# Designing a minibinder against an IS150 InsJ-like domain

An arginine on a strand, flanked by a threonine and a leucine, offers both a positive charge and a long packing surface at this site. The target is the insertion element IS150 protein InsJ-like helix-turn-helix domain-containing protein, and the binder is a 91-residue minibinder. All structures and binding outcomes here are predictions, with no measured affinities behind them.

Target sequence: MKIVLDLDVRIKEGILVLKTSSGRTLIFPKDHVVQKKIQMVTLAELSDMTIEEICELFNYRTRKSYYDIRRCVLQNNIEALLPKKTGPKNAPKRTPELEKRVIQLRLTTDKNMYQMTRILNQEGFPVKSRLVAQILNNYGISKKKSLQKK

Starting binder: QSFNAGDLADFVKLVIEEIRKAIEEAGGDPKKLYEAIAKLFDKYIEALEEGGFSISDTIKLMTLMPKVFAYLRDNPDDAEKVLEELEKMLQ

Predicted structure:
């Protein structure tokens, strides 16, 4: 038995807009890649759109891409949903180990950027909060104004 | 300021209560269960729209709904398992 909700779903220039029949509007900015991937799976579960239509809407060329993302969502493999970077900046302090630890801290704790910076220094990563913020922004998991929709 | 696990826990408790009520009122009628889930989706969108969650809790909240729907799709007569999984998230 499939639940089919009356939703208006649009994507323009990487921005996802969801409208419910009750008039609620939810907007996912361009850099919220993880959130949009999760929402794509939710939409596929709740709508009468085919997987091909879902892929067209979210600009995936193959159904395999959708099913790979769905598997990650259902298994809580959020690290696999992170955006693919075009390469780290040439910053010697920005090691793969640092990036992995920053991502882990953001995804598993409620620590803010300054608390994360303290933890990272205690763990032997001599970094400042500016680099931590850059990493979070590059992966679309910063705490920017996502808290301010009202 | 600090968003307690209580904000996410409060929403999960709401989801649990709404599903439990739907099970009791439906007396095994899956159509009434799915109607309650549609109402819960609207509340889920409202919660995301208003914000206030950490990014970690936002992601947990957003993964909640596809898991619930995927389980019910595969096990439409076993809504009690959905409640058990949701209660584990309150830990």

Each mutant is built on the running best and compared with it. Substituted residues are always the binder's, and the residues they contact are the target's.

## Mutant 1: Ile55Tyr

Ile55, on binder helix 3, packs against target Arg106. With tyrosine there, predicted affinity increases, and this mutant becomes the running best. The ring keeps Arg106 and also reaches Leu107 and Ile141, so broader hydrophobic contact probably explains the gain.

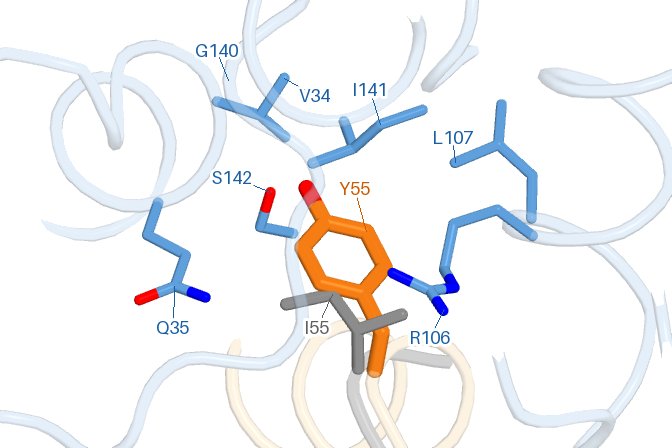
Ile55Tyr near target Arg106, Leu107 and Ile141, with the old side chain gray, the new one orange and target residues blue. These views use one predicted model apiece and draw its polar contacts as dashes; only those that persist from model to model count as bonds in the text.

## Mutant 2: Asp42Glu+Met62Gln+Thr63Val

Asp42, on helix 2, hydrogen-bonds to target Ser22. On helix 3, Met62 packs against Phe28, Gln35 and Ile38, and Thr63 against Ile38. Computed binding is about level, so the running best stays. Glu42 keeps Ser22 and adds Thr20, Val63 adds Val73, and Gln62 trades Phe28 for a hydrogen bond to Gln35. Gains and losses may cancel.

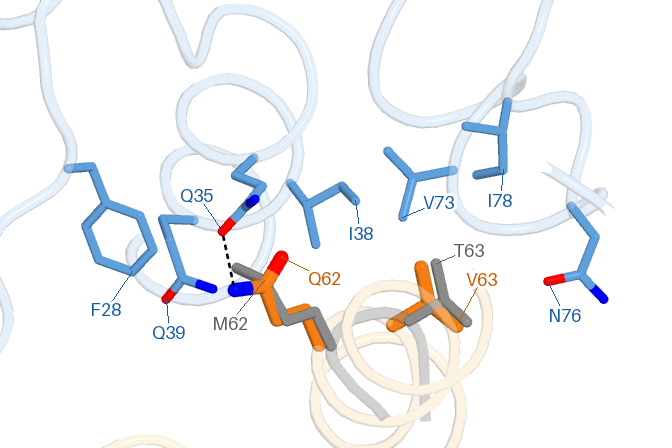
Met62Gln and Thr63Val near target Phe28, Gln35, Ile38 and Val73.

## Mutant 3: Phe41Tyr+Asp42Glu+Met62Gln

Phe41, on helix 2, lies against target Leu5, Leu7 and Leu46; Asp42 bonds to Ser22, and Met62 covers Phe28, Gln35 and Ile38. Predicted affinity hardly moves, and nothing is kept. Tyr41 meets the same leucines with no new hydrogen bond, while Glu42 and Gln62 behave as before.

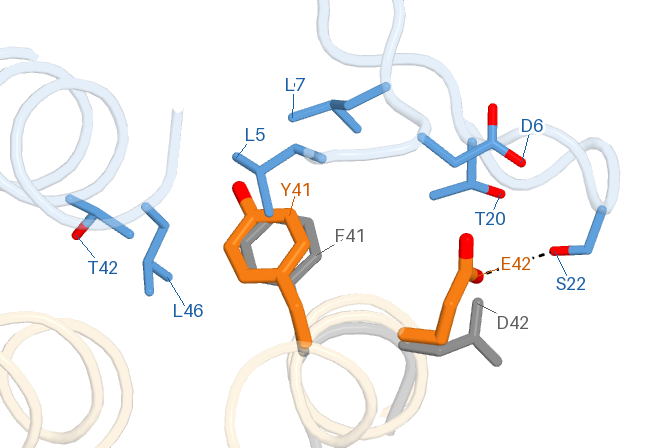
Phe41Tyr and Asp42Glu near target Leu5, Leu7, Ser22 and Leu46.

## Mutant 4: Tyr34Met+Met65Leu+Arg73Leu

Tyr34, on helix 2, rests on target Ile3. On helix 3, Met65 grazes Thr42 and Arg73 forms a salt bridge with Glu45. The set is computed to be neutral and is left behind. Met34 touches Met1 and Ile3, and Leu65 reaches Leu46, perhaps offsetting the lost salt bridge.

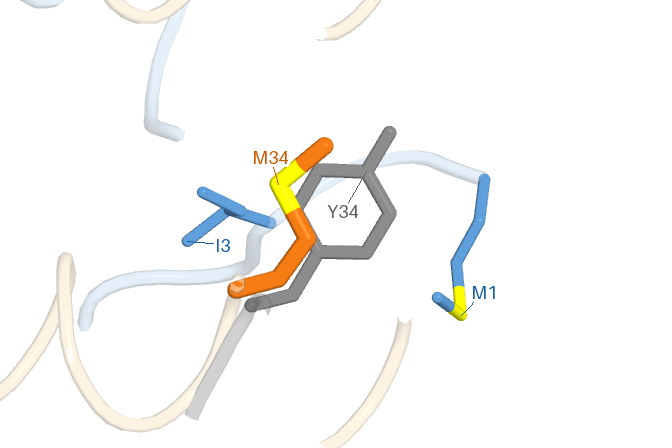
Tyr34Met beside target Met1 and Ile3.

## Mutant 5: Pro66Lys

Pro66, within helix 3, sits against target Val41 and Thr42. Lysine is predicted to weaken binding greatly and is rejected. Lys66 forms a salt bridge with Glu45 but approaches the like-charged Arg70, and the binder shifts. A long, charged side chain probably cannot fit where compact proline does.

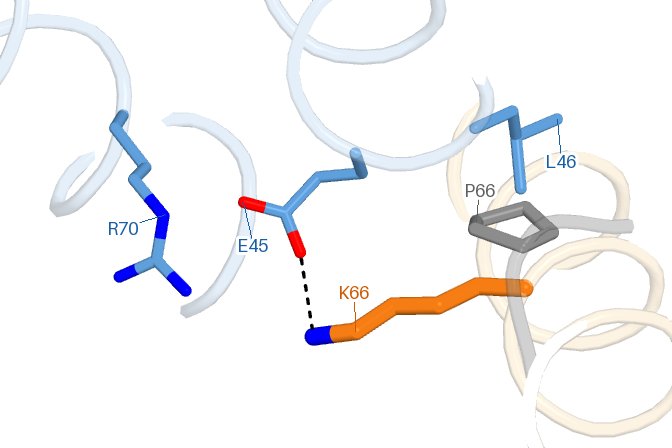
Pro66Lys near target Glu45, Leu46 and Arg70, with the binders overlaid.

## Mutant 6: Asp42Asn+Glu50Gln+Met62Arg

Asp42 bonds to target Ser22, Glu50 on helix 2 has no steady partner, and Met62 packs on Phe28, Gln35 and Ile38. Computed binding goes down steeply, and the running best stands. No reliable complex emerges. Burying arginine beside hydrophobic residues could be costly, but removing acids may also matter.

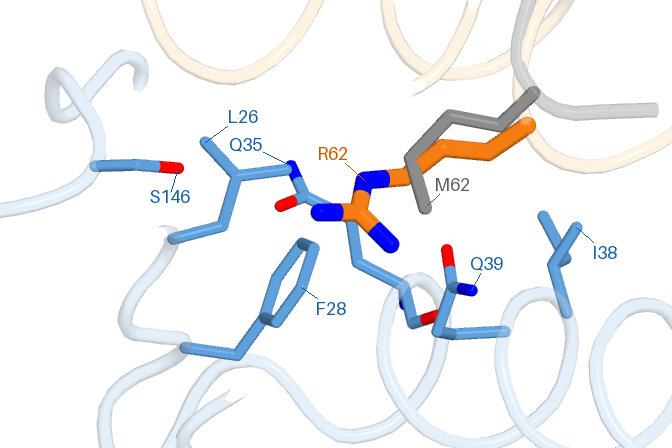
Met62Arg overlaid on the running best, near target Phe28, Gln35 and Ile38.

## Mutant 7: Met62Gln

Here Met62, against target Phe28, Gln35 and Ile38, changes alone. Predicted affinity is essentially unchanged, so methionine stays. Glutamine, similar in length, keeps Ile38 and hydrogen-bonds to Gln35, which plausibly compensates for losing Phe28.

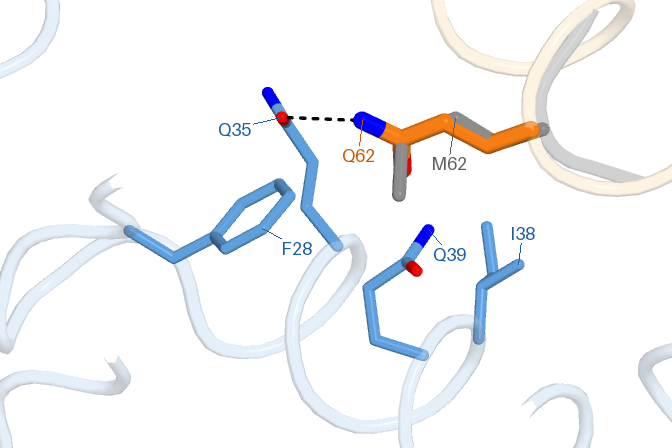
Met62Gln near target Phe28, Gln35 and Ile38.

## Mutant 8: Lys67Trp

Lys67, on helix 3, packs against target Leu74 and hydrogen-bonds to Asn76. Tryptophan leaves computed binding about the same and is not adopted. It only brushes Leu74 and loses Asn76, suggesting that lysine's contacts contribute little.

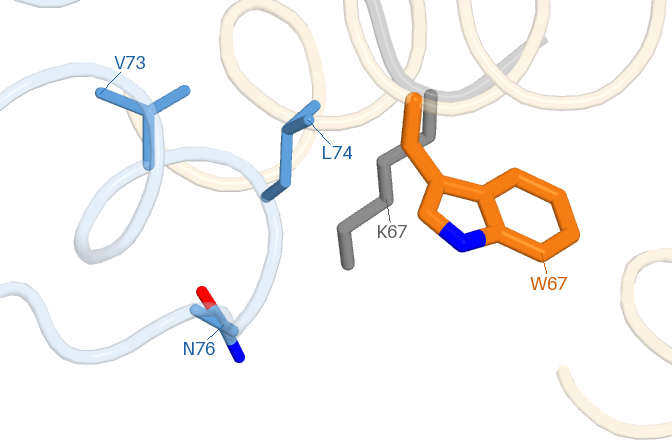
Lys67Trp near target Leu74 and Asn76.

## Mutant 9: Glu46Tyr+Lys67Tyr+Arg73Met

Glu46, on helix 2, forms a salt bridge with target Arg24; Lys67 meets Leu74 and Asn76, and Arg73 pairs with Glu45. The combination is computed to be highly unfavorable and is discarded. Its placement on the target is uncertain. Positions 67 and 73 tolerate other substitutions, making Glu46Tyr the likeliest cause, though it is not isolated.

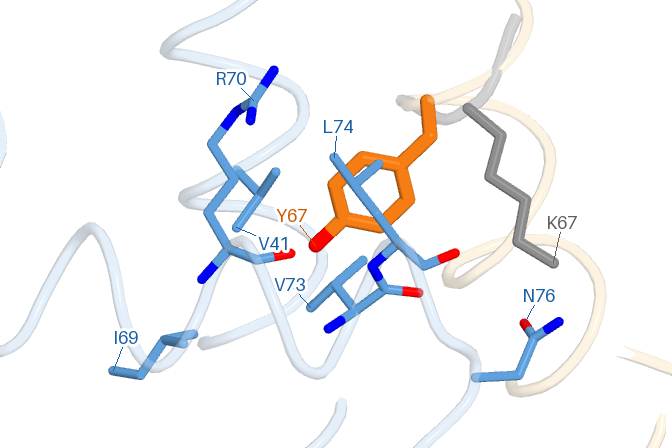
Lys67Tyr overlaid on the running best, near target Val73, Leu74 and Asn76.

## Mutant 10: Phe41Tyr+Tyr44Glu+Ile45Val

Along helix 2, Phe41 contacts target Leu5, Leu7 and Leu46, Tyr44 hydrogen-bonds to Gln39, and Ile45 packs on Leu18, Thr20, Arg24 and Leu26. Predicted affinity is higher, and all three substitutions join Tyr55 in the running best. Tyr41 adds Thr42 and takes over the bond to Gln39, which Glu44 scarcely touches; Val45 gives up Leu18. Tyr41 lacks that bond in mutant 3, so its smaller neighbors may make room for it. No single substitution can be credited.

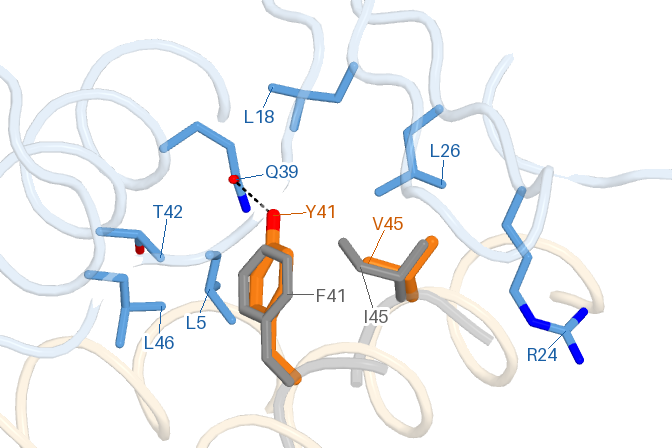
Phe41Tyr and Ile45Val near target Leu5, Leu26, Gln39 and Thr42.

## Mutant 11: Glu49Thr+Tyr55Ser+Met62Phe

Glu49, on helix 2, pairs with target Arg24 and touches Lys149. Tyr55 covers Arg106, Leu107 and Ile141, while Met62 meets Phe28, Gln35, Ile38 and Gln39. Predicted affinity decreases sharply, so none is retained. Phe62 adds Leu26, but Thr49 loses the salt bridge and Ser55 loses Arg106 and Leu107. These losses probably outweigh the added packing and Ser55's new backbone bond to Ser142.

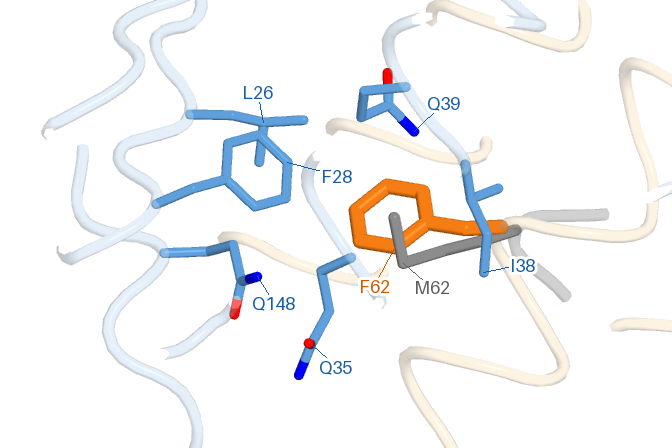
Met62Phe near target Leu26, Phe28, Gln35 and Ile38.

## Mutant 12: Met62Gln

In the current running best, Met62 touches target Phe28, Gln35, Ile38 and Gln39. Glutamine makes no clear difference to computed binding, and methionine remains. Hydrogen bonds to Gln35, including its backbone, seem to balance the reduced packing.

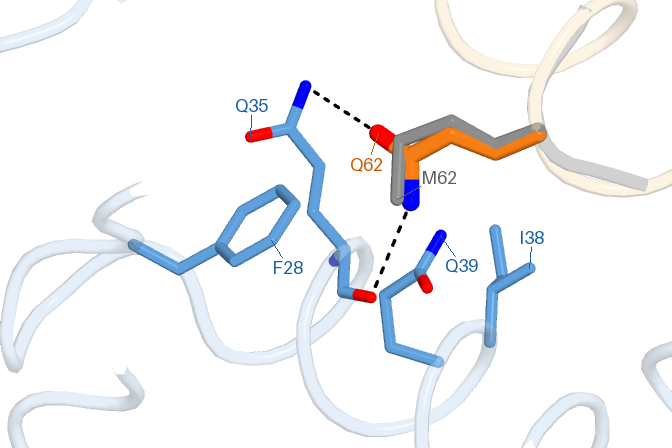
Met62Gln near target Phe28, Gln35, Ile38 and Gln39.

## Mutant 13: Tyr41Phe+Phe53Asp+Met62Gln

Tyr41 packs on the target's leucines and bonds to Gln39. Phe53, in the loop between helices 2 and 3, makes a backbone hydrogen bond to Lys143, and Met62 lies by Phe28 and Ile38. Predicted affinity is far lower, and the mutant is dropped. The binder moves, leaving Phe41 and Asp53 with only glancing contacts. Since Met62Gln alone is neutral, the other substitutions are the likelier causes.

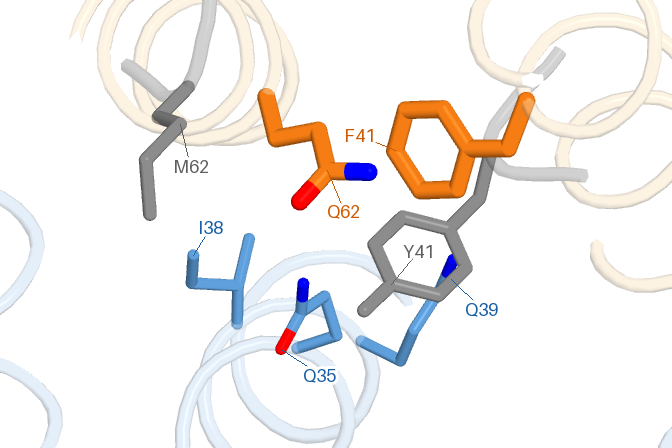
Tyr41Phe and Met62Gln near target Gln35, Ile38 and Gln39, with the binders overlaid.

## Mutant 14: Lys31Arg+Tyr41Phe+Glu46Met

Lys31, on helix 2, touches target Met1; Tyr41 bonds to Gln39 beside the leucines, and Glu46 pairs with Arg24. Together the substitutions are predicted to weaken binding severely, leaving the running best in place. No dependable pose is found. Removing both the hydroxyl and the acid may cost important polar contacts.

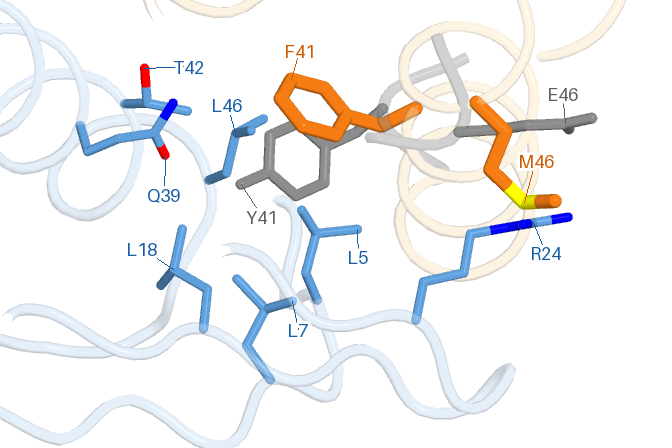
Tyr41Phe and Glu46Met overlaid on the running best, near target Leu5, Arg24 and Gln39.

## Mutant 15: Glu49Lys+Phe69Trp+Ala70Asn

Glu49 meets target Arg24 and Lys149. On helix 3, Phe69 packs against Ile3 and Leu46, and Ala70 against Leu74. Computed binding goes down a long way, and the set is rejected. The complex cannot be modelled with confidence. Lys49 would face positive charges, although crowding at 69 or 70 could contribute.

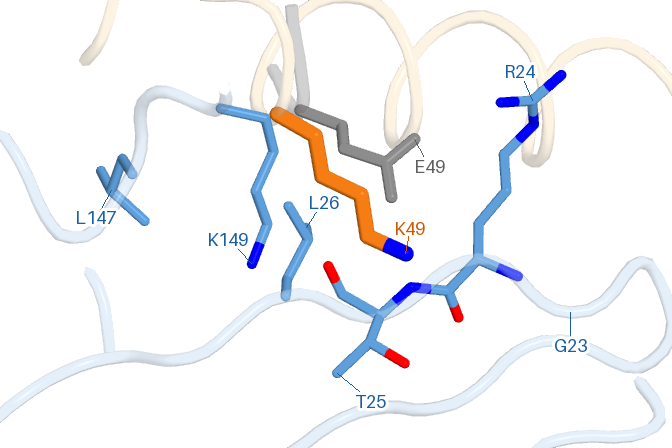
Glu49Lys overlaid on the running best, near target Arg24 and Lys149.

## Mutant 16: Tyr34Asp+Pro66Asp+Ala70Leu

Tyr34 rests on target Met1 and Ile3, Pro66 on Val41 and Thr42, and Ala70 on Leu74. This mutant is computed to be strongly unfavorable and is set aside. Without a credible pose the cause is uncertain, but both aspartates would bring charge to largely nonpolar contacts.

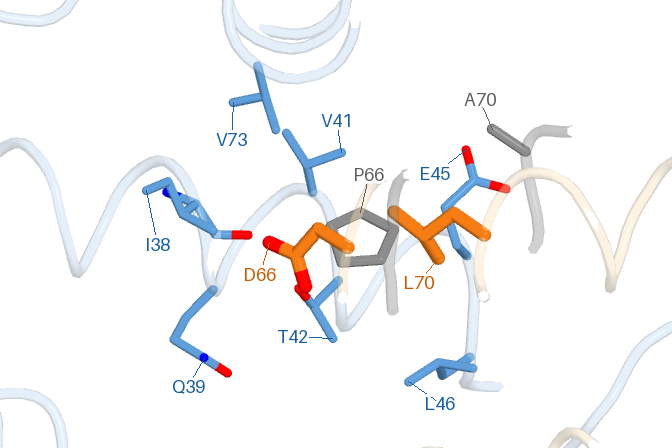
Pro66Asp and Ala70Leu overlaid on the running best, near target Val41, Thr42 and Glu45.

## Mutant 17: Pro66Lys

Pro66 still packs against target Val41 and Thr42. With lysine, predicted affinity is much lower, so proline stays. As in mutant 5, Lys66 pairs with Glu45 near Arg70 and the binder shifts; here binder Lys67 also loses Leu74 and Asn76. The salt bridge apparently cannot repay the disturbed fit.

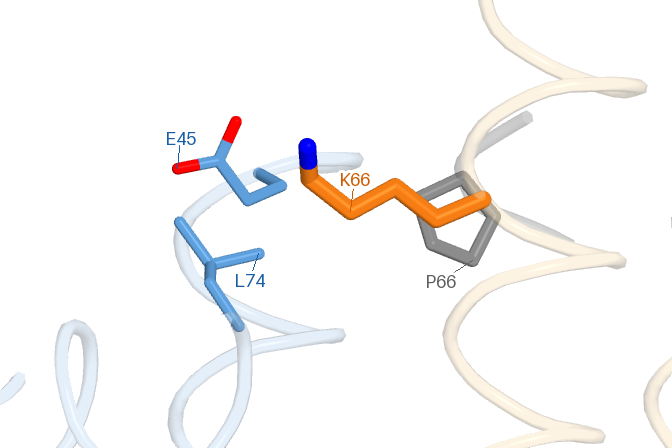
Pro66Lys near target Glu45 and Leu74, with the binders overlaid.

## Mutant 18: Ala38Leu+Phe53Pro+Arg73Thr

Ala38, on helix 2, touches target Ile3; Phe53 bonds through its backbone to Lys143, and Arg73 pairs with Glu45 near Arg70. Predicted affinity decreases greatly, and the running best holds. The binder repositions, with the new side chains making little contact. Leucine may crowd the interface, or proline may distort the loop.

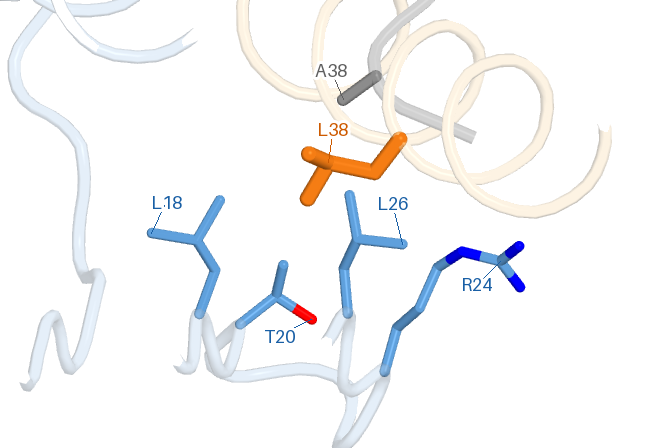
Ala38Leu near target Leu18, Thr20 and Leu26, with the binders overlaid.

## What this target wants from a binder

The overall best is mutant 10, carrying Phe41Tyr+Tyr44Glu+Ile45Val+Ile55Tyr. Its predicted affinity is higher than the starting binder's, and its interface is modelled with confidence.

Final binder: QSFNAGDLADFVKLVIEEIRKAIEEAGGDPKKLYEAIAKLYDKEVEALEEGGFSYSDTIKLMTLMPKVFAYLRDNPDDAEKVLEELEKMLQ

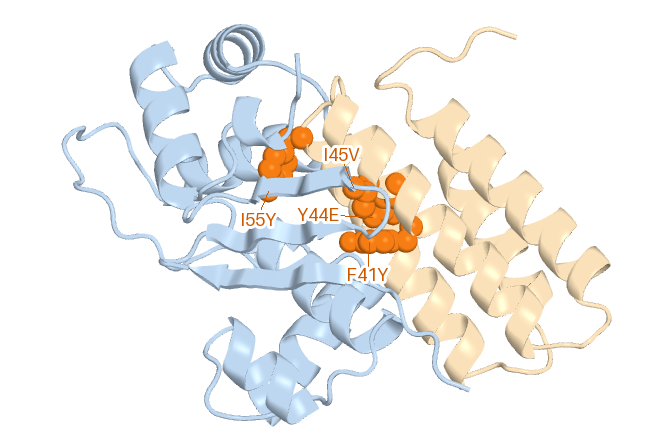
The final complex, with the target pale blue, the binder pale orange and side chains that differ from the start as orange spheres.

The predictions favor tyrosine at binder position 55, spanning target Arg106, Leu107 and Ile141. They also favor Tyr41, together with Glu44 and Val45, packing against the target's leucines and bonding to Gln39. Binder Asp42, Glu46 and Glu49 surround target Arg24, and every mutant removing one of these negative charges fares much worse, though always alongside other substitutions.

Binder position 62 accepts methionine or glutamine against target Gln35 and Ile38, while Lys67 and Arg73 appear more replaceable. Compact Pro66 suits target Val41 and Thr42, and lysine there is the clearest substitution to avoid. More tentatively, the predictions favor keeping binder Ala38 and Ala70 small, preserving Phe53 in the loop, and keeping charge away from the nonpolar contacts at position 34.